Nanobody variants at the strand and helix surface of a transposase family protein

The target was a transposase family protein from Gammaproteobacteria, and the sequence modelled may be a single domain of it. Transposases are enzymes that move segments of DNA from one place to another. The binder was a nanobody, a single-domain antibody fragment of 123 residues. Residues are numbered sequentially along each chain, not by an antibody numbering scheme. Every structure and every effect on binding described here was computed from models, not measured, so whether any of these designs really binds is unknown.

Target sequence: MTWKVEYKLSDILLLTICAVISGAEGWEDIEDFGETHLDFLKQYGDFENGIPVHDTIARVVSCISP

Starting nanobody: QVQLVESGGGLVQAGGSLRLSCAASGSISVVPMPGWYRQAPGKERELVAAIDVLGLIDYADSVKGRFTISRDNAKNTVYLQMNSLKPEDTAVYYCNFLVILRIGGSLRLQEYWGKGTPVTVSS

Co-folded model of the target and the binder:
């Protein structure tokens, strides 16, 4: 069976911005930040399905930022 | 509904080749961003190869020069040609599609995963 997971794009951007401001270096750090600080992030975003894996974050953010 | 079916996995000796296929069926109204991930036991799932919205291809450093991702839009199928296989390539390989859609006034990322196809490379 095919699995589908959905994320708000605004949540991915919020995660990325918050992680970078907090000193994250690279996509693995951004994922780790999201997993560690999920309760904080949920105060400002939805994160209904948690945090995507870092490679997925990278693919999405790279699509937006040429 | 979208269904992803991987095939082409199996057991192969080091130095050998395999070609993985991922056929998408169902209602796909937007061209997806395809990719292949893999997960070895006890490790995190990692991106192996992906095609972005512009058609640019990205590979993991560990597979560059050995693996080739391609697509056949007429068949809604994405391929991974794996050459010069090493025991380190042993993993379950997952087909992955990313779609960005506007739903209810917000942009959403939909991430589709296949069930995975095992690849074992023996020394």
């Amino acid at each position: 069976m095919t699995w589908k997971v959905e994320y708000k794009l605004s949540d991915i951007l919020l995660l990325t911005i918050c992680a970078v401001i907090s000193g994250a270096e690279g996509w693995e750090d951004i994922e780790d930040f999201g997993e560690t600080h999920l309760d904080f992030l949920k105060q400002y975003g939805d994160f209904e399905n948690g945090i995507p894996v870092h490679d997925t974050i990278a693919r999405v953010v790279s699509c937006i930022s040429p | 509904q979208v269904q992803l079916v991987e095939s082409g996995g199996g057991l192969v000796q080091a130095g050998g080749s395999l070609r993985l296929s991922c056929a998408a069926s169902g209602s796909i109204s937007v061209v997806p961003m395809p990719g292949w991930y893999r997960q070895a036991p006890g490790k995190e799932r990692e991106l192996v190869a992906a095609i972005d919205v512009l058609g640019l291809i990205d590979y993991a450093d560990s597979v560059k020069g050995r693996f080739t991702i391609s697509r056949d839009n007429a068949k809604n199928t994405v391929y991974l040609q794996m050459n010069s296989l090493k025991p380190e390539d042993t993993a379950v390989y997952y087909c992955n599609f990313l779609v960005i859609l506007r739903i209810g006034g917000s942009l959403r990322l939909q991430e589709y995963w296949g069930k995975g196809t095992p690849v074992t490379v023996s020394s």

The site on the target combined an edge strand, Trp3 to Lys8, with helix residues Leu9, Ile12, Asp55, Thr56, Arg59, Val60 and Cys63, and the loop residues Met1, Thr2 and Val53. In the starting model, the end of the nanobody's third loop (CDR3) lay along the target's strand. Backbone hydrogen bonds joined binder residues Leu107, Leu109, Glu111 and Trp113 to target residues Leu9, Tyr7, Val5 and Trp3, respectively. Binder residues Tyr37, Leu47, Asn96 and Leu98 met the target's helix around Asp55, Thr56 and Arg59, while Met33 and Val53 reached Cys63.

The first variant carried Leu107Asp, in CDR3, and predicted binding was improved, so the mutation was carried forward. Leu107 had paired with the target's Leu9 through its backbone and rested its side chain against the same residue. Asp107 kept both contacts. The change from a greasy side chain to an acidic one therefore left the listed contacts as they were, and they do not explain the gain.

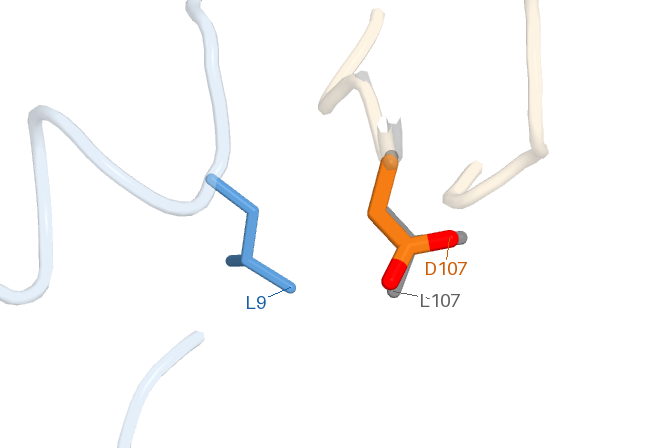
Close-up of Leu107Asp beside the target's Leu9, with the old side chain in gray, the new one in orange and the target residue in blue. Dashes in these pictures mark polar contacts in a single prediction; the text goes by what most predictions agree on, which may be fewer bonds.

Leu109Tyr, two positions along the same loop, was expected to hurt binding badly, and Leu109 was retained. Leu109 had packed against the target's Tyr7, Ile12 and Val60 while its backbone paired with Tyr7. Tyr109 kept the backbone pairing but packed on Leu9 and Val60 instead, giving up Tyr7 and Ile12. The larger aromatic ring was probably too bulky for a spot that had held a compact leucine.

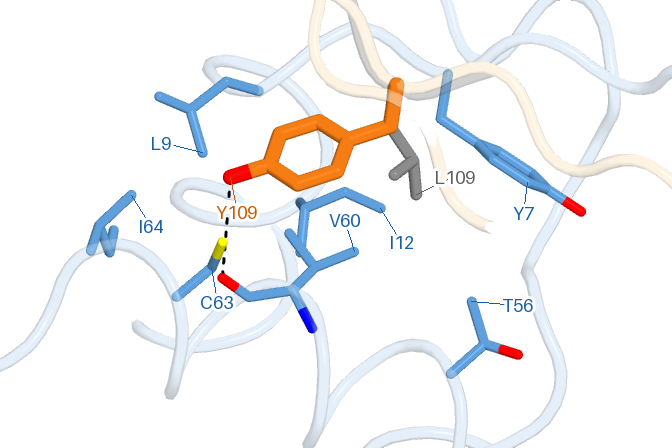
Close-up of Leu109Tyr with the target's Tyr7, Leu9, Ile12, Thr56, Val60, Cys63 and Ile64.

The next variant combined Asp107Thr + Arg108Gly + Tyr112Trp, and its predicted binding was greatly reduced. Thr107 held on to both contacts with the target's Leu9, and Trp112 packed on Thr2 as well as Lys4. Arg108, however, had formed a salt bridge with the target's Glu6 and lain against Lys8, whereas Gly108 made only slight contact with the strand. Binder Leu109 also lost Ile12. The missing side chain at 108 may have contributed, but the three mutations were not separated.

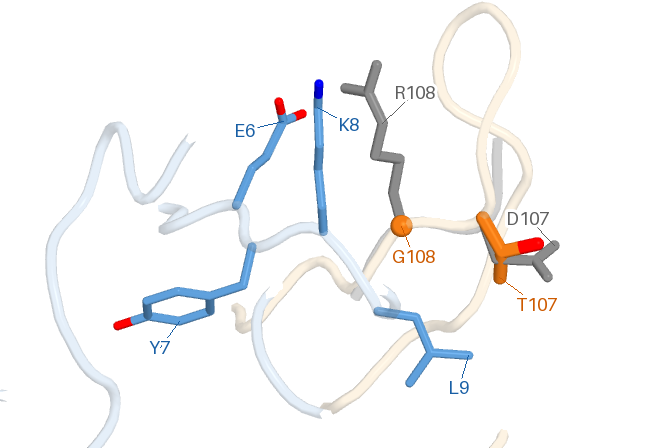
Close-up of Asp107Thr and Arg108Gly with the target's Glu6, Tyr7, Lys8 and Leu9.

Met33Asp + Pro34Ala + Val53Leu, in the first and second loops, was likewise expected to hurt by a wide margin. Met33 had touched the target's Cys63 and bonded to Arg59 through its backbone. Asp33 gained a salt bridge with Arg59 and still packed on Cys63. Residue 34 made only marginal contact with Arg59 before and after, while Leu53 lost the stable contact that Val53 had made with Cys63. The added salt bridge evidently did not make up for whatever the combination cost.

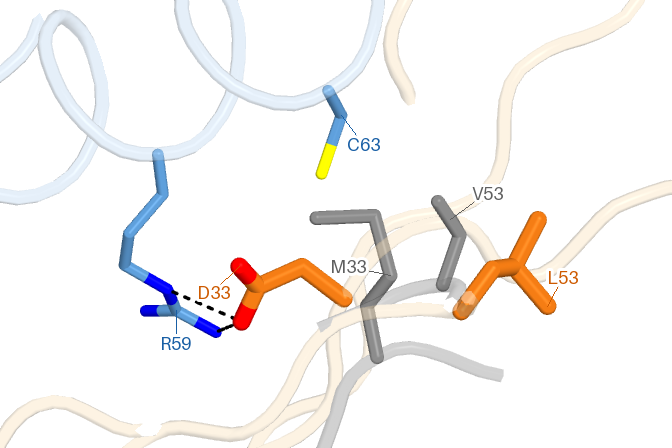
Close-up of Met33Asp and Val53Leu with the target's Arg59 and Cys63.

Asn96Tyr, in CDR3, left predicted binding far below that of the running best, which stayed unchanged. The Asn96 side chain had hydrogen-bonded to the target's Arg59; Tyr96 only packed against it. Nearby, binder Tyr37 lost its hydrogen bond to Thr56, and Leu47 lost its contacts with Asp55. A likely reason is that the bulkier aromatic side chain disturbed its neighbours while giving up a polar contact.

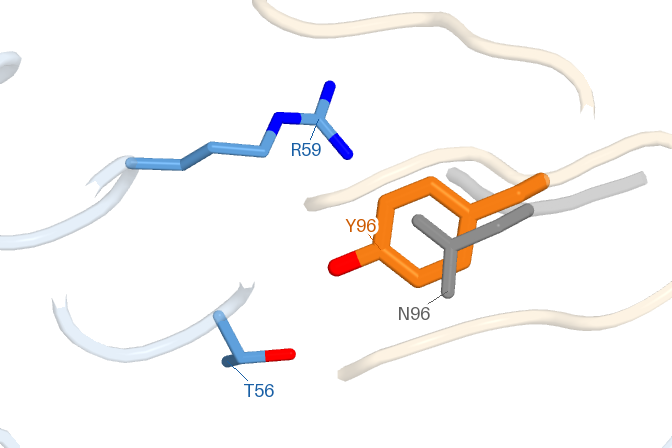
Close-up of Asn96Tyr with the target's Thr56 and Arg59.

With Ala50Val + Arg108Ser + Tyr112Phe, predicted binding was again greatly reduced. In the running best, Ala50 lay against the target's Arg59, Arg108 paired with Glu6, and Tyr112 packed on Lys4. The variant could not be placed on the target reliably, so its new contacts cannot be described. Serine is too short and uncharged to replace arginine's salt bridge, which may have mattered, though any of the three mutations could be responsible.

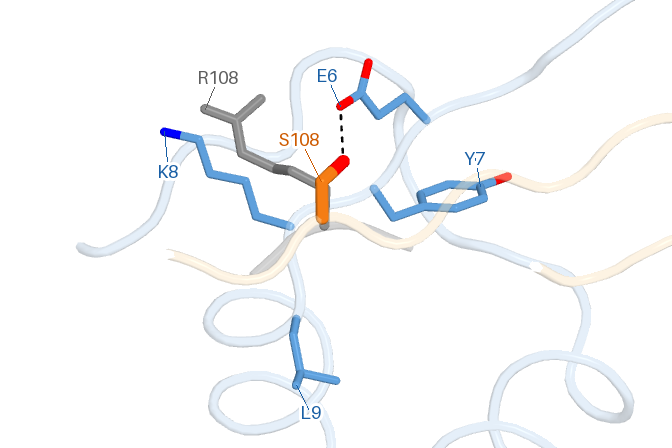
Close-up of Arg108Ser with the target's Glu6, Tyr7, Lys8 and Leu9.

Tyr112Gly tested the end of CDR3 on its own and was expected to hurt strongly. Tyr112 had packed its ring against the target's Lys4. Gly112 has no side chain to do so and came only marginally near Trp3 and Lys4. Since nothing else was mutated, the predicted loss belongs to this position, most simply because the side chain's contact surface was gone.

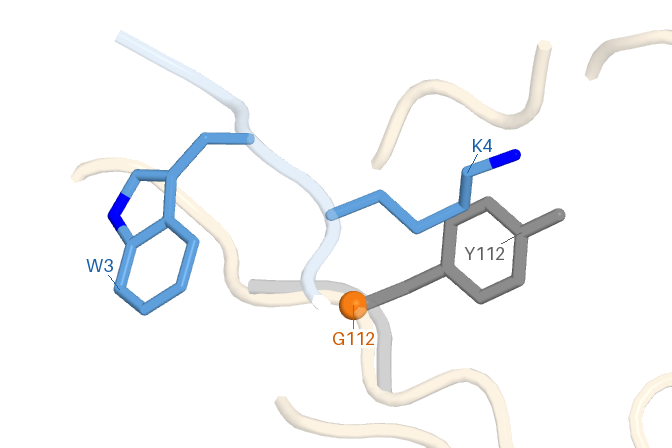
Close-up of Tyr112Gly with the target's Trp3 and Lys4.

Pro34Ala + Leu98Gln + Tyr112Leu gave a variant whose predicted binding was much reduced. Leu98 had packed on the target's Thr56 and Arg59; Gln98 exchanged this for a hydrogen bond to Thr56. Leu112 still packed on Lys4 and added Thr2. Ala34 made no stable contact. Binder residues Val30 and Pro32 moved onto Cys63, but Met33 lost its contacts with Arg59 and Cys63, and Tyr37 lost Asp55. Placing a polar side chain where a greasy one had packed may have weakened the fit, but the mutations cannot be told apart.

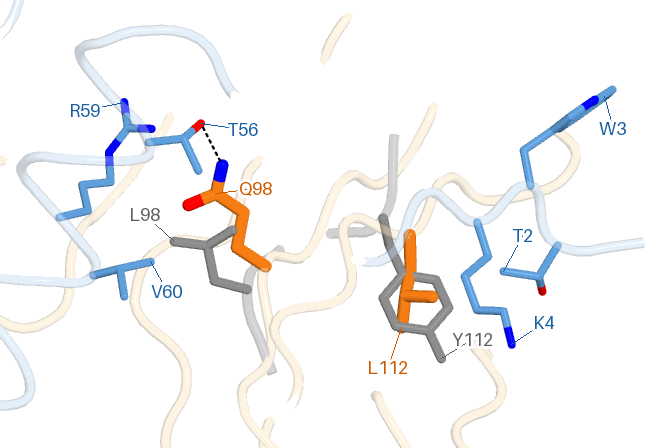
Close-up of Leu98Gln and Tyr112Leu with the target's Thr2, Trp3, Lys4, Thr56, Arg59 and Val60.

Glu111Arg was the sole mutation in the next variant, and it was expected to hurt severely. Glu111 had paired with the target's Val5 through its backbone, while its side chain hydrogen-bonded to Thr56 and packed against it. With arginine there, the model gave no trustworthy placement of the complex. A longer side chain of opposite charge was probably a poor substitute for the acid.

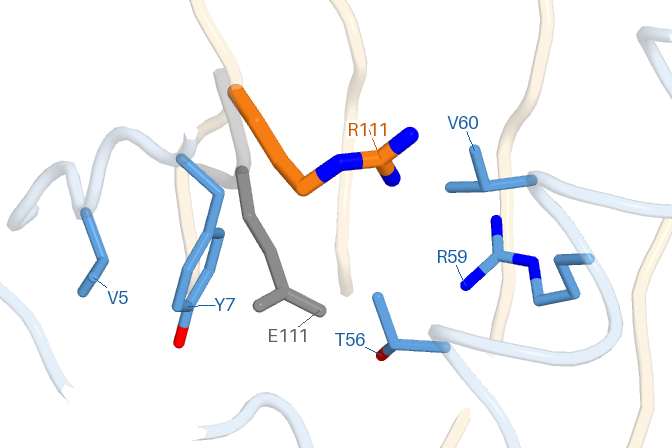
Close-up of Glu111Arg, with the variant laid onto the earlier design's pose, and the target's Val5, Tyr7, Thr56, Arg59 and Val60.

Ile100Leu + Asp107Leu + Arg108Gly returned position 107 to its starting residue alongside two other mutations, and predicted binding was greatly reduced. Leu107 made the same contacts with the target's Leu9 as Asp107, and residue 100 stayed at the margin of Cys63. Gly108 lost the salt bridge with Glu6 and the packing on Lys8. Elsewhere, binder Leu109 lost Ile12, and Trp113 no longer packed on Trp3. The removal of the side chain at 108 could have contributed, but it was not tested alone.

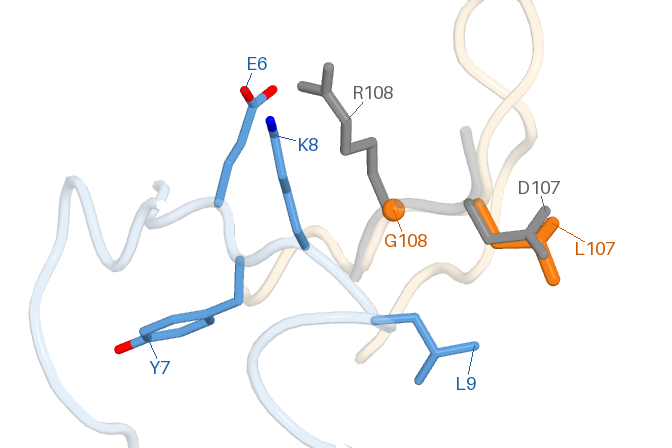
Close-up of Asp107Leu and Arg108Gly with the target's Glu6, Tyr7, Lys8 and Leu9.

Glu111Met was a single mutation, and its predicted binding fell far short of the running best. Met111 kept the backbone pairing with the target's Val5 and packed on Val5, Tyr7 and Thr56, a broader greasy contact than before. It lost the side-chain hydrogen bond to Thr56, however. Binder residues Tyr37, Val53 and Leu109 also lost contacts with Asp55, Cys63 and Ile12. Extra packing apparently did not replace the polar role of glutamate.

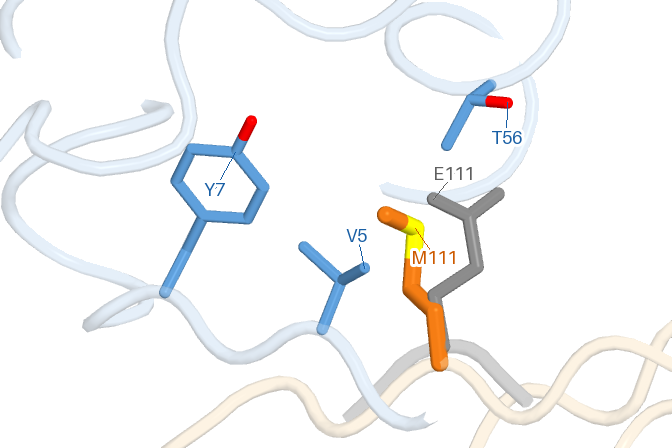
Close-up of Glu111Met with the target's Val5, Tyr7 and Thr56.

Arg108Val + Leu109Ile + Gln110His changed three neighbouring CDR3 residues, and predicted binding was improved; all three were carried forward. Val108 gave up the salt bridge but still packed on the target's Glu6. Ile109 kept Tyr7 and Val60 and exchanged Ile12 for Leu9. His110 retained its packing on Lys4 and Glu6 and its hydrogen bond to Glu6, and binder Ile100 now packed on Cys63. Isoleucine probably suited the greasy spot at 109 because it is as compact as leucine, but the gain belongs to the trio, not to any one member.

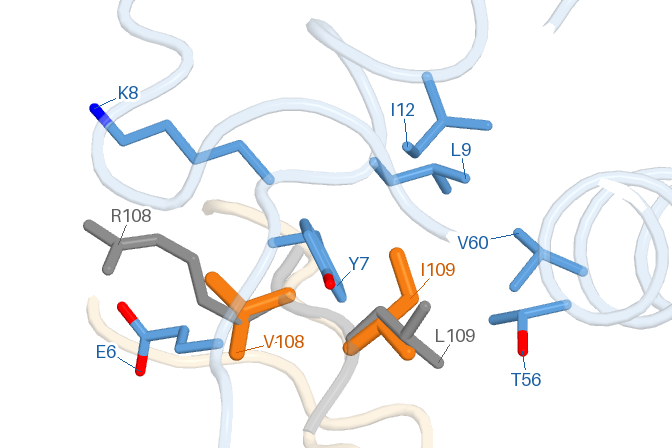
Close-up of Arg108Val and Leu109Ile with the target's Glu6, Tyr7, Lys8, Leu9, Ile12, Thr56 and Val60.

Against this new running best, Met33Arg + Ile100Phe + Tyr112Ile was expected to hurt, though less severely than most of the earlier setbacks. Arg33 kept Met33's contacts with the target's Arg59 and Cys63, Phe100 added Val60, and Ile112 still packed on Lys4. Binder Val108 also gained Lys8, while Leu98 lost Thr56 and Ile109 lost Tyr7. These modest exchanges do not clearly explain the result or show which mutation caused it.

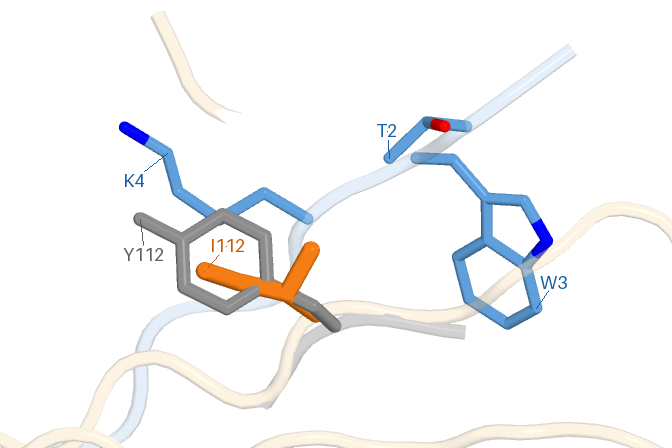
Close-up of Tyr112Ile with the target's Thr2, Trp3 and Lys4.

Val53Leu + Asn96Arg + Leu98Tyr brought a large predicted loss, and the running best stood. Val53 had packed on the target's Cys63, Asn96 had hydrogen-bonded to Arg59, and Leu98 had packed on Thr56 and Arg59. No dependable arrangement of the variant was obtained, so those contacts have no described replacements. Arg96 would put a second positive charge near the target's Arg59, a plausible source of repulsion, but the three mutations remain entangled.

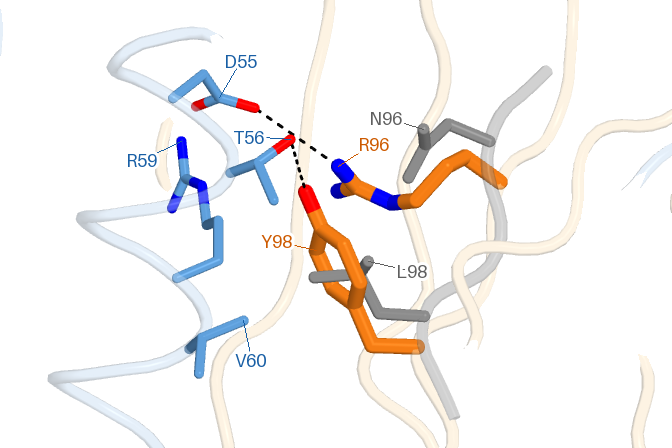
Close-up of Asn96Arg and Leu98Tyr with the target's Asp55, Thr56, Arg59 and Val60.

Glu111Asn, made alone, was expected to hurt greatly. Asn111 preserved the backbone pairing with the target's Val5 but lost both the hydrogen bond and the packing that Glu111 had made with Thr56. Binder Tyr37 also lost its hydrogen bonds to Thr56, and Leu47 its backbone bond to Asp55. Asparagine is polar but shorter than glutamate and uncharged, which probably left it unable to fill the same role.

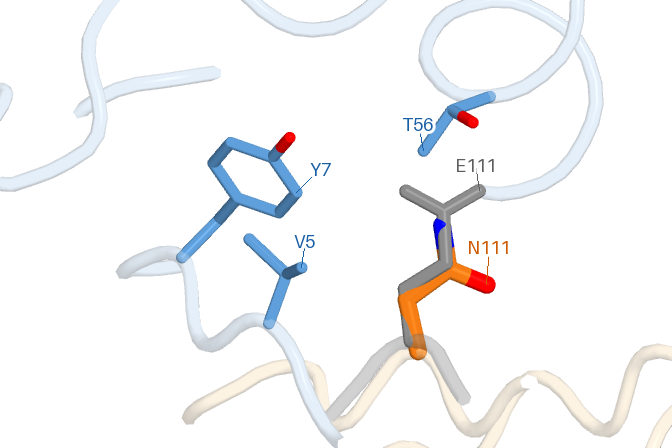
Close-up of Glu111Asn with the target's Val5, Tyr7 and Thr56.

Glu111Met was then modelled in the updated design, and predicted binding was once more greatly reduced. Met111 kept the backbone pairing with the target's Val5 and packed on Tyr7 and Thr56, without the side-chain hydrogen bond. Binder Tyr37 lost contacts with Asp55 and the Thr56 backbone, Val53 lost Cys63, and binder Glu44 came near the like-charged Glu35 of the target. The same substitution thus gave the same verdict in both backgrounds, consistent with a need for a polar or acidic group.

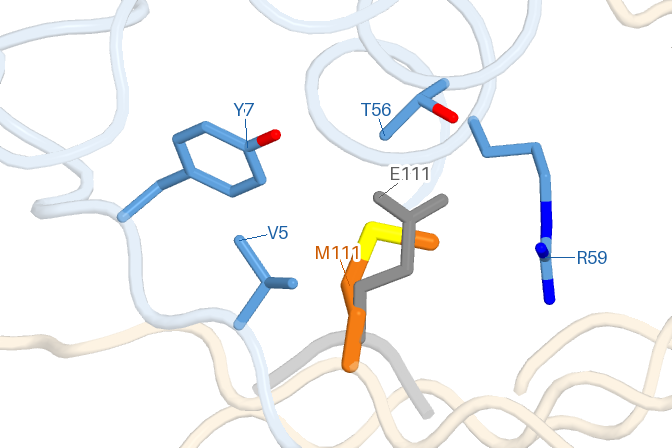
Close-up of Glu111Met with the target's Val5, Tyr7, Thr56 and Arg59.

Val53Phe + Asn96Gln + Glu111Met was also expected to hurt by a large margin. Phe53 still packed on the target's Cys63, and Gln96 still hydrogen-bonded to Arg59. Met111 again lost its hydrogen bond to Thr56 while packing on Val5, Tyr7 and Thr56. Binder Pro34 gained a backbone bond to Arg59, but Tyr37 and Leu47 lost contacts with that residue. Methionine at 111 is a likely contributor, given its effect alone; the shares of the other two are unknown.

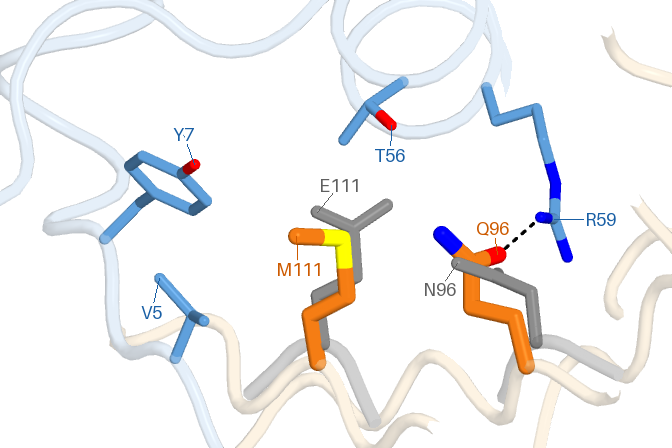
Close-up of Asn96Gln and Glu111Met with the target's Val5, Tyr7, Thr56 and Arg59.

Ile109Lys, a single mutation, left predicted binding much reduced. Ile109 had packed on the target's Tyr7, Leu9 and Val60, with its backbone paired to Tyr7. The lysine variant had no reliable placement, so no new contacts can be given. A charged side chain was probably ill suited to such largely greasy surroundings.

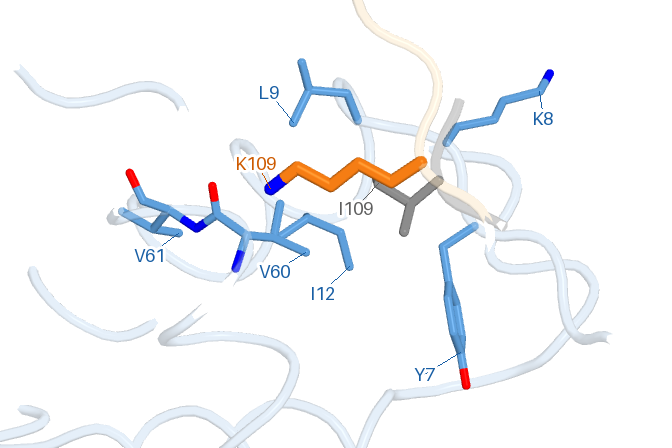
Close-up of Ile109Lys, with the variant laid onto the earlier design's pose, and the target's Tyr7, Lys8, Leu9, Ile12, Val60 and Val61.

Glu111Thr was expected to hurt strongly as well, and it was not carried forward. Thr111 kept the backbone pairing with the target's Val5, added a side-chain hydrogen bond to the Val5 backbone and packed on Tyr7. It lost both side-chain contacts with Thr56, and binder residues Tyr37 and Leu98 lost contacts there too. Threonine is shorter than glutamate and uncharged, so its new polar contact probably could not stand in for the old ones.

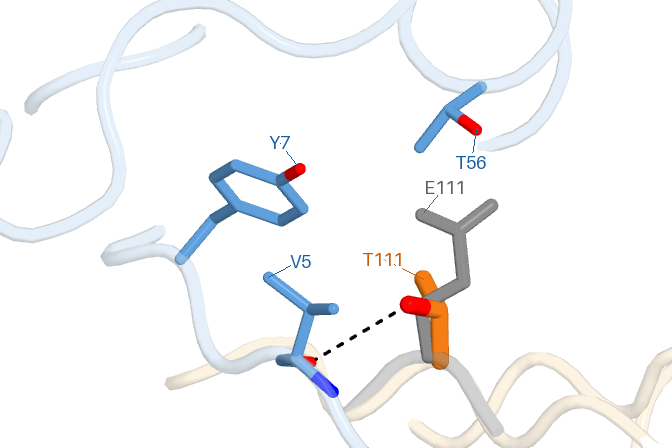
Close-up of Glu111Thr with the target's Val5, Tyr7 and Thr56.

The overall best design was therefore the starting nanobody with Leu107Asp + Arg108Val + Leu109Ile + Gln110His. It was predicted to bind better than the start, and its modelled interface was confident.

Final nanobody: QVQLVESGGGLVQAGGSLRLSCAASGSISVVPMPGWYRQAPGKERELVAAIDVLGLIDYADSVKGRFTISRDNAKNTVYLQMNSLKPEDTAVYYCNFLVILRIGGSDVIHEYWGKGTPVTVSS

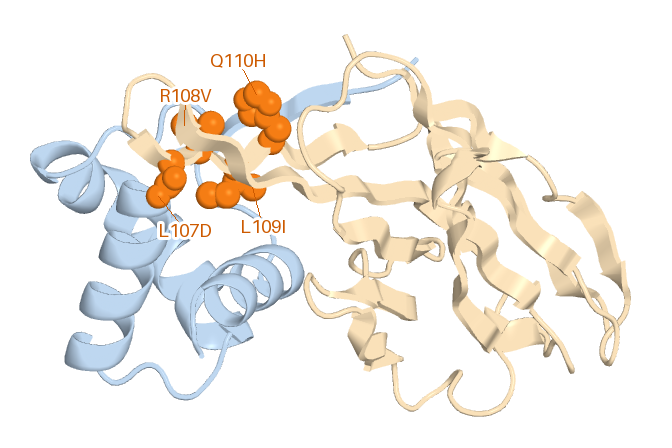
The whole final complex, with the target in pale blue, the binder in pale orange and the side chains that differ from the start shown as orange spheres.

Taken together, the predictions favor a binder that lays the end of CDR3 along the target's Trp3 to Leu9 stretch, with residues 107, 109, 111 and 113 paired through their backbones. That pairing alone was not enough: several variants kept it and were still predicted to bind much worse.

The clearest demand was at 111, where glutamate reached the target's Thr56. Arginine, methionine, asparagine and threonine were each expected to hurt there on their own. Position 109 favored a compact, greasy side chain against Tyr7 and Val60; tyrosine and lysine were each predicted to be poor, while isoleucine belonged to a successful trio. At 96, asparagine's hydrogen bond to Arg59 is worth keeping and tyrosine is best avoided; arginine and glutamine appeared only in losing combinations. At 112, tyrosine against Lys4 is the safest choice, since glycine alone was expected to hurt and tryptophan, phenylalanine, leucine and isoleucine all came in losing combinations.

Aspartate was favored over leucine at 107, although the contacts do not show why. At 108, the salt bridge to Glu6 was not essential, because valine was part of the improved trio; glycine and serine appeared only in losing combinations. Histidine at 110 kept the contacts of glutamine, but its own effect is unknown. Around the target's Arg59 and Cys63, changes at binder positions 33, 34, 50, 53, 98 and 100 were never tested alone. Keeping the original residues there is the cautious reading, not a proven requirement.